Edits to a minibinder against an HK97 gp10 family phage protein

The target is an HK97 gp10 family phage protein from Eubacterium.

Target sequence: MATCKMYAGEDFALMLSKLDTNADMIAKKAIYEGAGILADEINKNLKRVLSDDATGEMAKSFGIAPIKNNYEGWDTKLGFEGYDSKGTPNQLKARVLESGKHNQPKRPFVRPSINKKKKEVVQVMDETINEEIKKLDK

Starting binder: GYYSLVTLRYRRLFSSDEEPDEDEFLTDKQKKKLKKLKKKAKNKEQKEIVNRLLKKLKDIGGIVIIEDADGNEVLSEPIGVDSILDFAESLLN

Predicted structure:
């Protein structure tokens, strides 16, 4: 009889082998899903705090960095790159909006996004990992 | 490249070769389930499954960390453990 399980030791060894093979892909998928949640909310709040004509150029420079894998784990960074048409770094403009300067009161858009979405980020990453692990069992 | 306003990290449960401290990385529910698995494992093969489970959690399980622009941790929570614990449990039945 060709059953789903032959011996517990062989099934566990196969699962561990699949985990070794797929861990990087699973972690990266989970991080990208979580980062997407943050990025979407940050973009929404950026558009809310920007006044009119400069909105599109700065929002287009926002993104998710390539995921790094190192001995501690996987990480990514969310931020701005490049320069506006006047040569001003978009990241500097974002930092001034978030933290303010001596003649410009702060207009936070990052910290509220994190606070609003942090639990959803955890939930999405956990769900993604568990779904991918269940696929390995089949 | 990108300037960091937020870092999203998935830190390995066992980032060193040291023996894992279950209290640092597992929820109370997960610790309770692991204790049940350890008690349920009676023979040498079953005990080996539990020991290998602990060593392999680092491949899939981890800690989600969100850091703000100043490097402050806003969130730190373990995830990705439940499916591995459930699979090990199914093999011990």
């Amino acid at each position: 009889m060709a059953t789903c399980k032959m011996y517990a030791g062989e099934d566990f060894a196969l699962m561990l082998s699949k985990l070794d093979t797929n861990a990087d892909m699973i972690a990266k998928k989970a991080i990208y899903e979580g980062a997407g949640i943050l990025a979407d909310e940050i973009n929404k709040n950026l558009k809310r705090v920007l006044s009119d004509d400069a909105t599109g150029e700065m929002a287009k420079s926002f993104g998710i960095a390539p995921i790094k894998n190192n001995y501690e784990g996987w990480d990514t960074k969310l931020g701005f790159e490049g320069y506006d048409s006047k040569g001003t770094p978009n990241q500097l403009k974002a930092r001034v909006l978030e933290s303010g300067k001596h003649n410009q009161p702060k207009r936070p858009f990052v910290r509220p996004s994190i606070n609003k979405k942090k639990k959803e980020v955890v939930q999405v990453m956990d769900e993604t990992i568990n779904e991918e692990i269940k696929k390995l069992d089949k | 490249g990108y300037y960091s306003l937020v870092t999203l990290r998935y830190r390995r449960l066992f980032s060193s070769d040291e023996e894992p401290d279950e209290d640092e990385f597992l929820t109370d529910k997960q610790k309770k389930k692991l204790k049940k698995l350890k008690k349920k494992a009676k023979n040498k093969e079953q005990k080996e499954i539990v020991n290998r489970l602990l060593k392999k959690l680092k491949d899939i399980g981890g800690i989600v960390i969100i850091e703000d622009a100043d490097g402050n941790e806003v969130l730190s929570e373990p995830i990705g453990v439940d499916s591995i614990l459930d699979f090990a449990e199914s093999l011990l039945n």

All structures and effects described here come from computational prediction, not measurement.

1. From what the model says, Y3F likely has no effect on binding. The binder's loop residue Tyr3 only grazes the target, while Phe, lacking the hydroxyl, rests against target Gln91 and hydrogen-bonds to it through the backbone. These contacts bring no evident gain, so the start remains the working design.

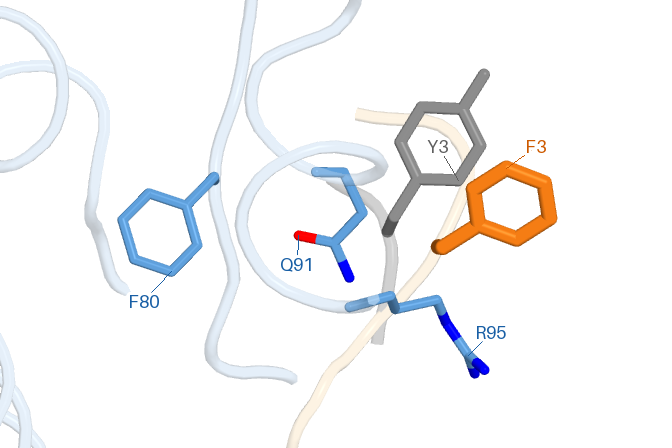
Y3F near target Phe80, Gln91 and Arg95, with the old side chain gray, the new one orange and target residues blue. Each close-up shows one of several predicted models, with close polar atoms joined by dashes; only those that persist from model to model count as bonds in the text.

2. The R12Q+L91D variant is predicted to bring neither gain nor loss. In a binder loop, Gln12 gives up arginine's hydrogen bonds to target Asn69, Asn70 and Tyr71 but keeps the backbone link to Glu72. In the binder's third helix, Asp91 loses leucine's contact with target Phe12. Neither original side chain seems essential, though both stay.

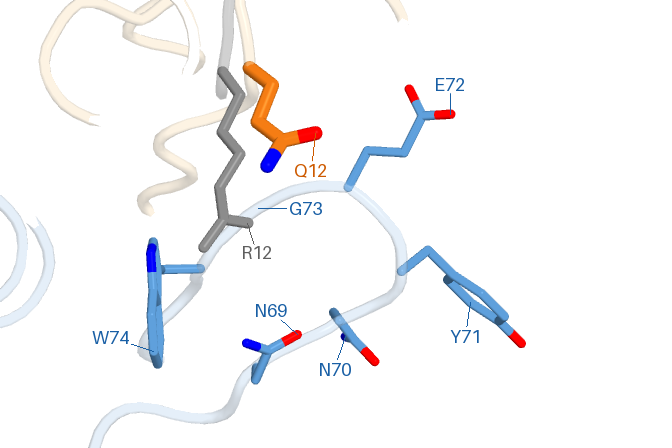
R12Q beside the target stretch from Asn69 to Trp74.

3. Predicted affinity for S83A is unaltered. Ser83, in the binder's third helix, hydrogen-bonds to target Asn130. Alanine makes such a bond through its backbone and also meets target Ile133 and Lys134, which may explain why the hydroxyl is dispensable. The edit is not kept.

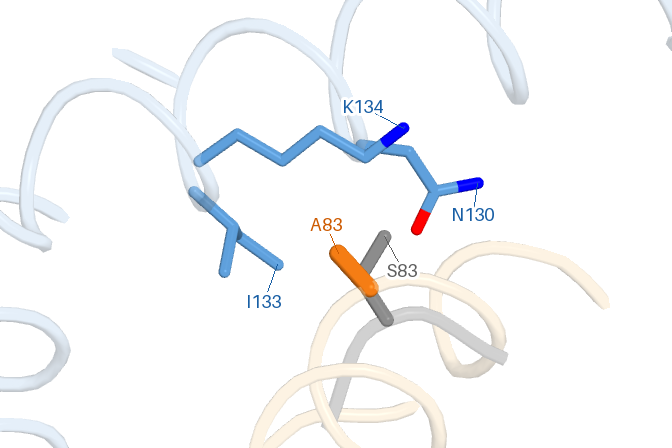
S83A with target Asn130, Ile133 and Lys134.

4. According to the model, L8I+S15G likely leaves binding unchanged. Leu8, on the binder's first strand, lies against target Gly34, Ala35, Val121 and Met125. Isoleucine trades Gly34 and Val121 for Leu78 and keeps the backbone bond to Thr76, apparently a fair hydrophobic exchange. Binder loop position 15 only skims the target with either residue. Both edits are set aside.

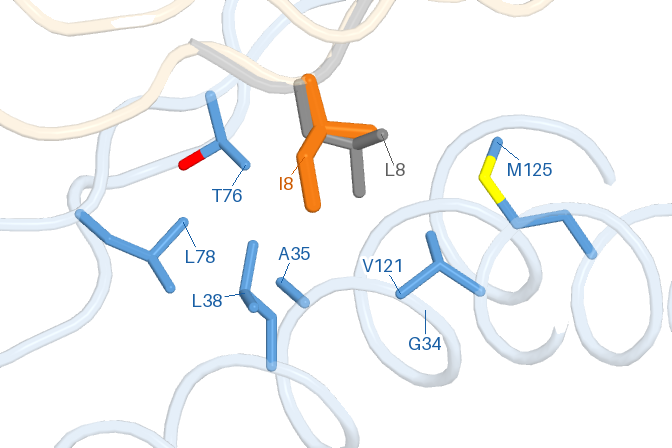
L8I among target Gly34, Ala35, Leu78, Val121 and Met125.

5. The S4P+Y10F variant comes out level in the prediction and is not adopted. On the binder's first strand, Phe10 touches the same target residues as tyrosine: Ala27, Ile31, Trp74, Met125 and Ile129. This largely nonpolar pocket seems to have little use for the hydroxyl. In the binder's opening loop, Pro4 gains contact with target Lys77 while binder Thr7 loses its hydrogen bond there.

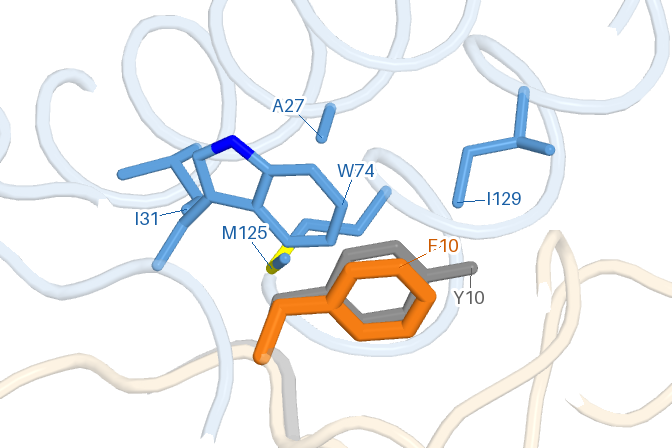
Y10F among target Ala27, Ile31, Trp74, Met125 and Ile129.

6. Modelled affinity for L5E+L91E stays the same. Leu5, on the binder's first strand, sits against target Phe80 and Val110. Glutamate retains those contacts and adds a hydrogen bond to target Gln91 and a salt bridge to Arg95, while binder Glu91 loses touch with target Phe12. Polar gains may offset the lost hydrophobic character. Neither edit is kept.

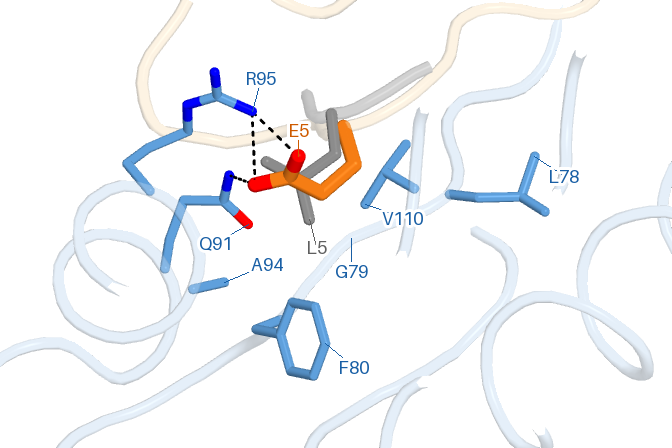
L5E with target Phe80, Gln91, Arg95 and Val110.

7. The model suggests that Y2M+Y3F enhances binding. Both tyrosines in the binder's opening loop had only glancing contact. Now Met2 lies against target Lys77, Phe3 covers target Gly79, Phe80 and Glu81, and binder Leu5 reaches target Ala94. Since Y3F alone was neutral, the gain presumably needs Met2, by itself or together with Phe3. This variant becomes the working design.

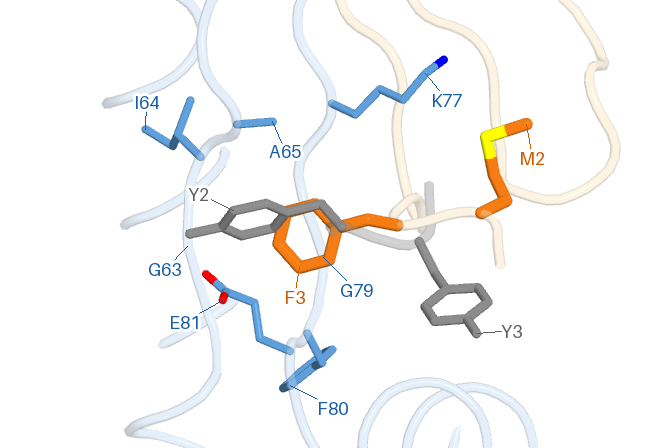
Y2M and Y3F beside target Lys77, Gly79, Phe80 and Glu81.

8. The L5F variant is predicted to bind worse and is dropped. Binder Phe5 keeps the backbone bond to target Leu78 and most of leucine's neighbours, exchanging target Phe109 for Arg95. The contacts do not clearly explain the decline. Since flexible glutamate was tolerated here, a bulky, rigid ring may simply fit less well.

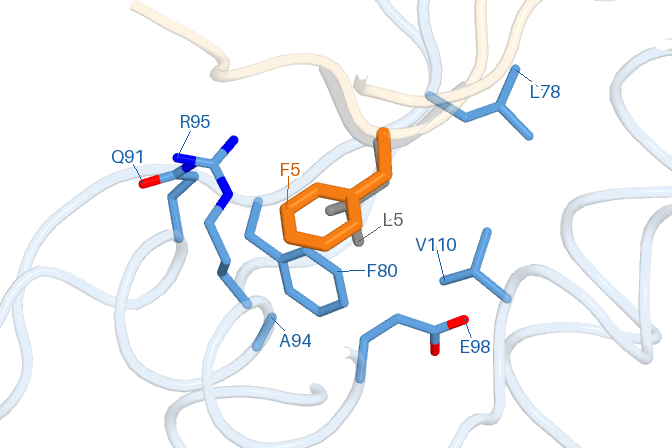
L5F among target Phe80, Gln91, Ala94, Arg95 and Val110.

9. Predicted affinity for K44P+L91W is improved. Binder Leu91 touches target Tyr7 and Phe12, whereas the broad tryptophan ring spreads across Asp11, Phe12 and Met15 on a target helix. Position 44, in the binder's second helix, has no lasting target contact before or after. Trp91 is the more obvious explanation, but proline could act through the fold, and the edits are not tested separately. Both join the working design.

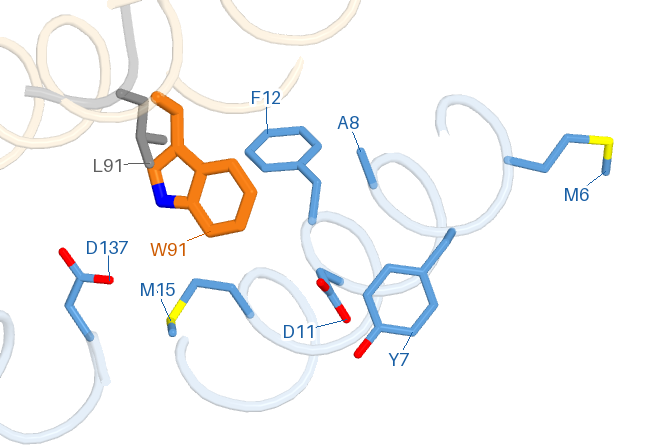
L91W against target Tyr7, Asp11, Phe12 and Met15.

10. By the model's account, K56F likely diminishes binding. Lys56, in the binder's second helix, lays its chain against target Leu16 and forms a salt bridge with Asp20. Phenylalanine adds contact with target Leu19 but cannot pair with the acid, and binder Arg52 and Leu53 lose contact with target Phe12. The lost charge pair and disturbed packing are plausible causes, and lysine stays.

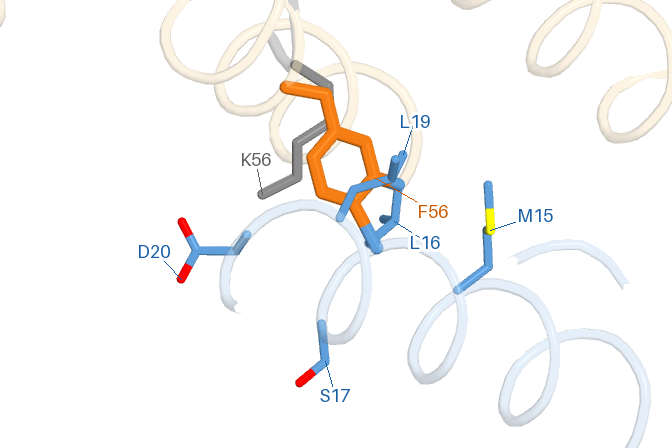
K56F beside target Leu16, Leu19 and Asp20.

11. The E77D variant is a keeper, predicted to bind better. Binder Glu77, in a loop, leans on target Val122, while the shorter aspartate has no stable contact. Elsewhere, binder Asp68 regains a salt bridge to target Arg111, but binder Arg9 loses one to Asp75, among other shifts. These mixed changes leave the gain unexplained. Asp77 enters the working design.

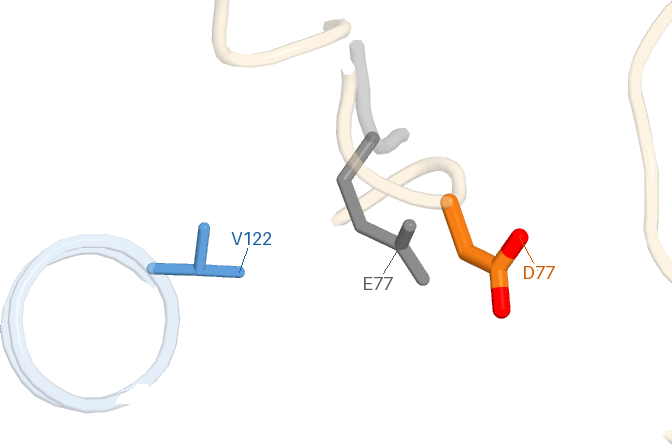
E77D near target Val122.

12. Computed affinity for D17L+F87R is unchanged. Phe87, in the binder's third helix, contacts target Met15, Leu19, Ile133 and Asp137. Arginine gives up Met15 and Leu19 but forms a salt bridge with Asp137, perhaps in compensation. Binder loop residue Leu17 stays clear of the target, which aspartate only brushed. Neither edit is carried forward.

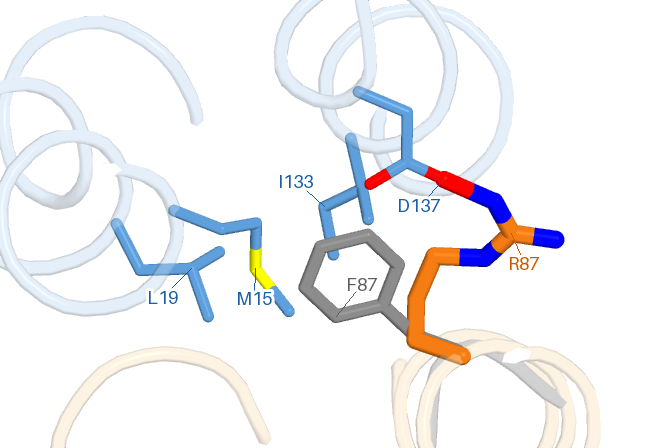
F87R with target Met15, Leu19, Ile133 and Asp137.

13. From what the model says, Y10W+R12H likely makes no difference to binding. Binder Trp10 retains tyrosine's contacts and reaches target Ala27, suggesting that the pocket accepts a larger ring. Binder His12, like glutamine earlier, loses arginine's hydrogen bonds to target Asn69 through Tyr71 but holds the backbone link to Glu72. The working design stands.

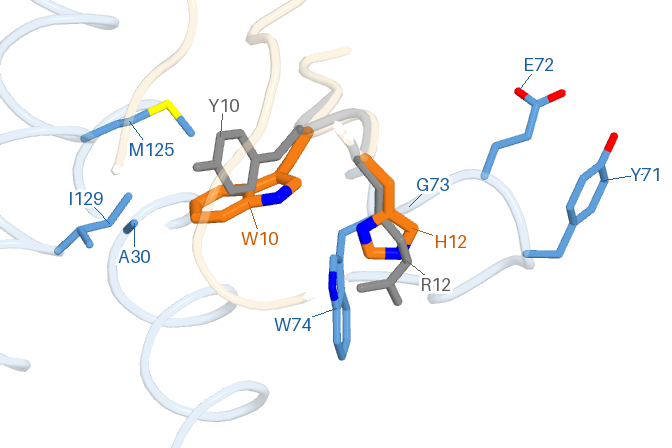
Y10W and R12H near target Glu72, Trp74, Met125 and Ile129.

14. The F3M+S16N variant shows no predicted gain or loss and is left behind. In the working design, binder Phe3 now rests on target Gln91. Methionine keeps that contact without the backbone hydrogen bond, so a ring seems optional. Binder Asn16 loses only serine's faint contact with target Tyr71.

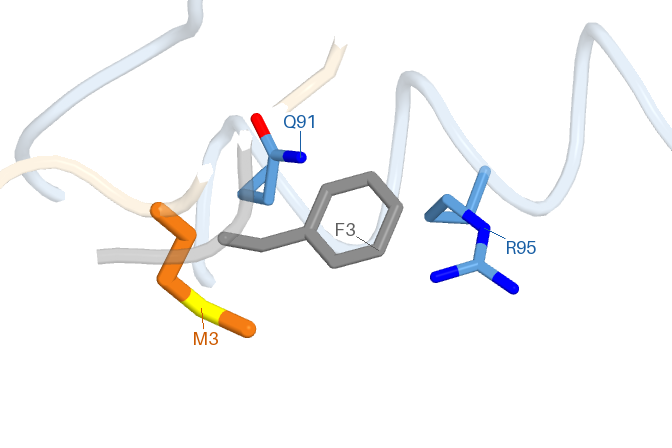
F3M beside target Gln91 and Arg95.

15. Predicted affinity for L8V+G80I is severely compromised. The shorter binder Val8 loses target Ile31, Gly34 and Met125, keeping only Ala35 and the backbone bond to Thr76. In a binder loop, Ile80 meets target Ile129 and Ile133 but loses glycine's backbone hydrogen bond to Asp126. An underfilled pocket, a loop strained by a branched side chain, or both could be responsible. The pair is discarded.

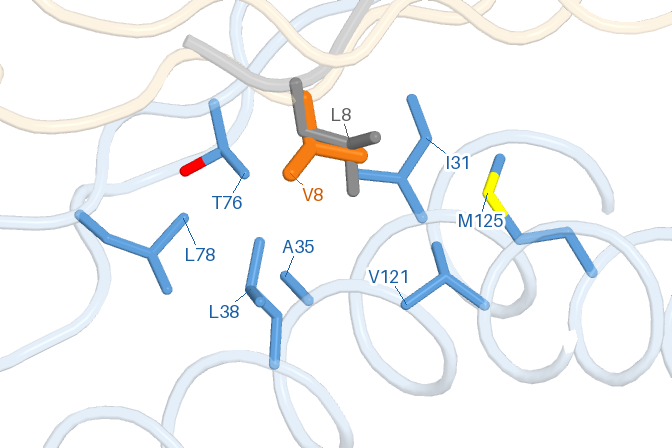
L8V among target Ile31, Ala35, Thr76 and Met125.

16. The model indicates that R9S likely has no effect on binding. Arg9, on the binder's first strand, lies against target Asp75, which serine hardly reaches. Their salt bridge comes and goes between designs, suggesting that it contributes little. Arginine is retained.

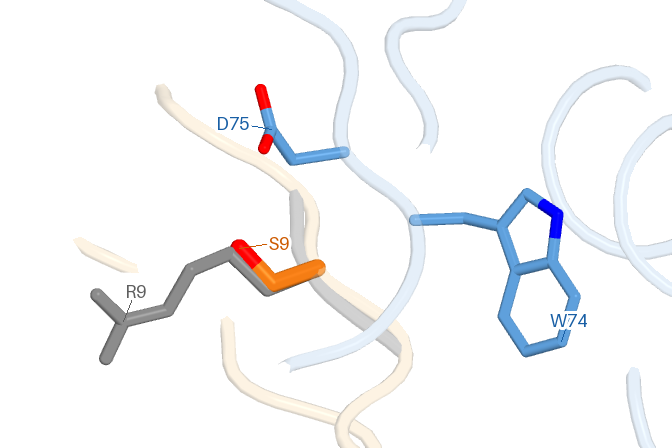
R9S next to target Trp74 and Asp75.

17. The F3Q+L8Y variant is predicted to bind about as well as the working design and is not adopted. Binder Gln3 preserves phenylalanine's contacts with target Gln91. Binder Tyr8 keeps leucine's contacts, extends to target Leu78 and Val121, and hydrogen-bonds to the backbone of Ala35. Meanwhile binder Val6, Thr7 and Ile66 lose contacts, so making room for the ring may cancel its benefit.

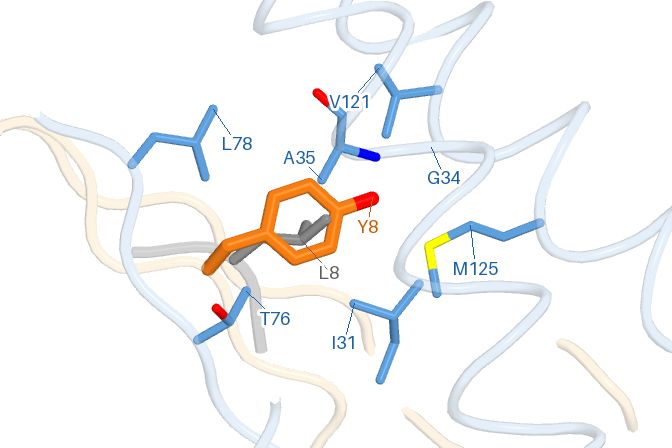
L8Y among target Ile31, Ala35, Leu78, Val121 and Met125.

The best design carries Y2M+Y3F+K44P+E77D+L91W. It is predicted to bind far better than the start, and its interface is modelled with confidence.

Final binder: GMFSLVTLRYRRLFSSDEEPDEDEFLTDKQKKKLKKLKKKAKNPEQKEIVNRLLKKLKDIGGIVIIEDADGNEVLSDPIGVDSILDFAESWLN

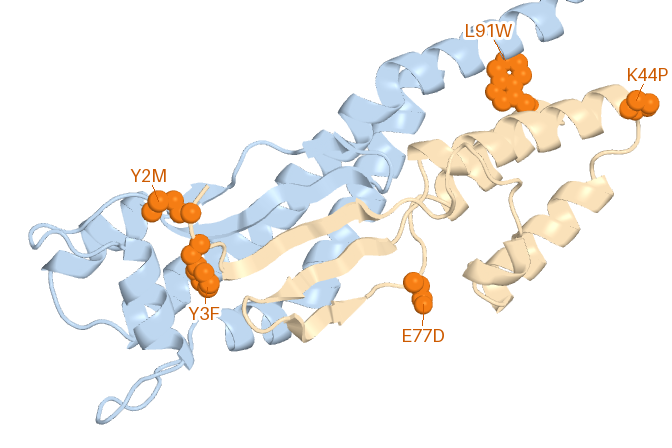
The final complex, with the target pale blue, the binder pale orange and side chains that differ from the start as orange spheres.

The predictions favor a binder whose first strand pairs, backbone to backbone, with target Trp74, Thr76 and Leu78. Along that strand, leucine suits position 5, although glutamate is tolerated. Position 8 accepts leucine, isoleucine or tyrosine against target Ala35 and Met125, and position 10 accepts any of the aromatic rings tried, between target Ile31, Trp74 and Ile129. The binder's side chains at 3, 9 and 12 appear more negotiable.

On the binder's helices, the predictions favor lysine at 56 opposite target Asp20, and either phenylalanine or arginine at 87 near Ile133 and Asp137. They also favor Trp91 over target Phe12 and Met15, tested only with Pro44. In the binder's loops, they prefer Met2 with Phe3 and, for unclear reasons, Asp77. They argue against phenylalanine at 5 or 56, and most strongly against combining valine at 8 with isoleucine in place of Gly80.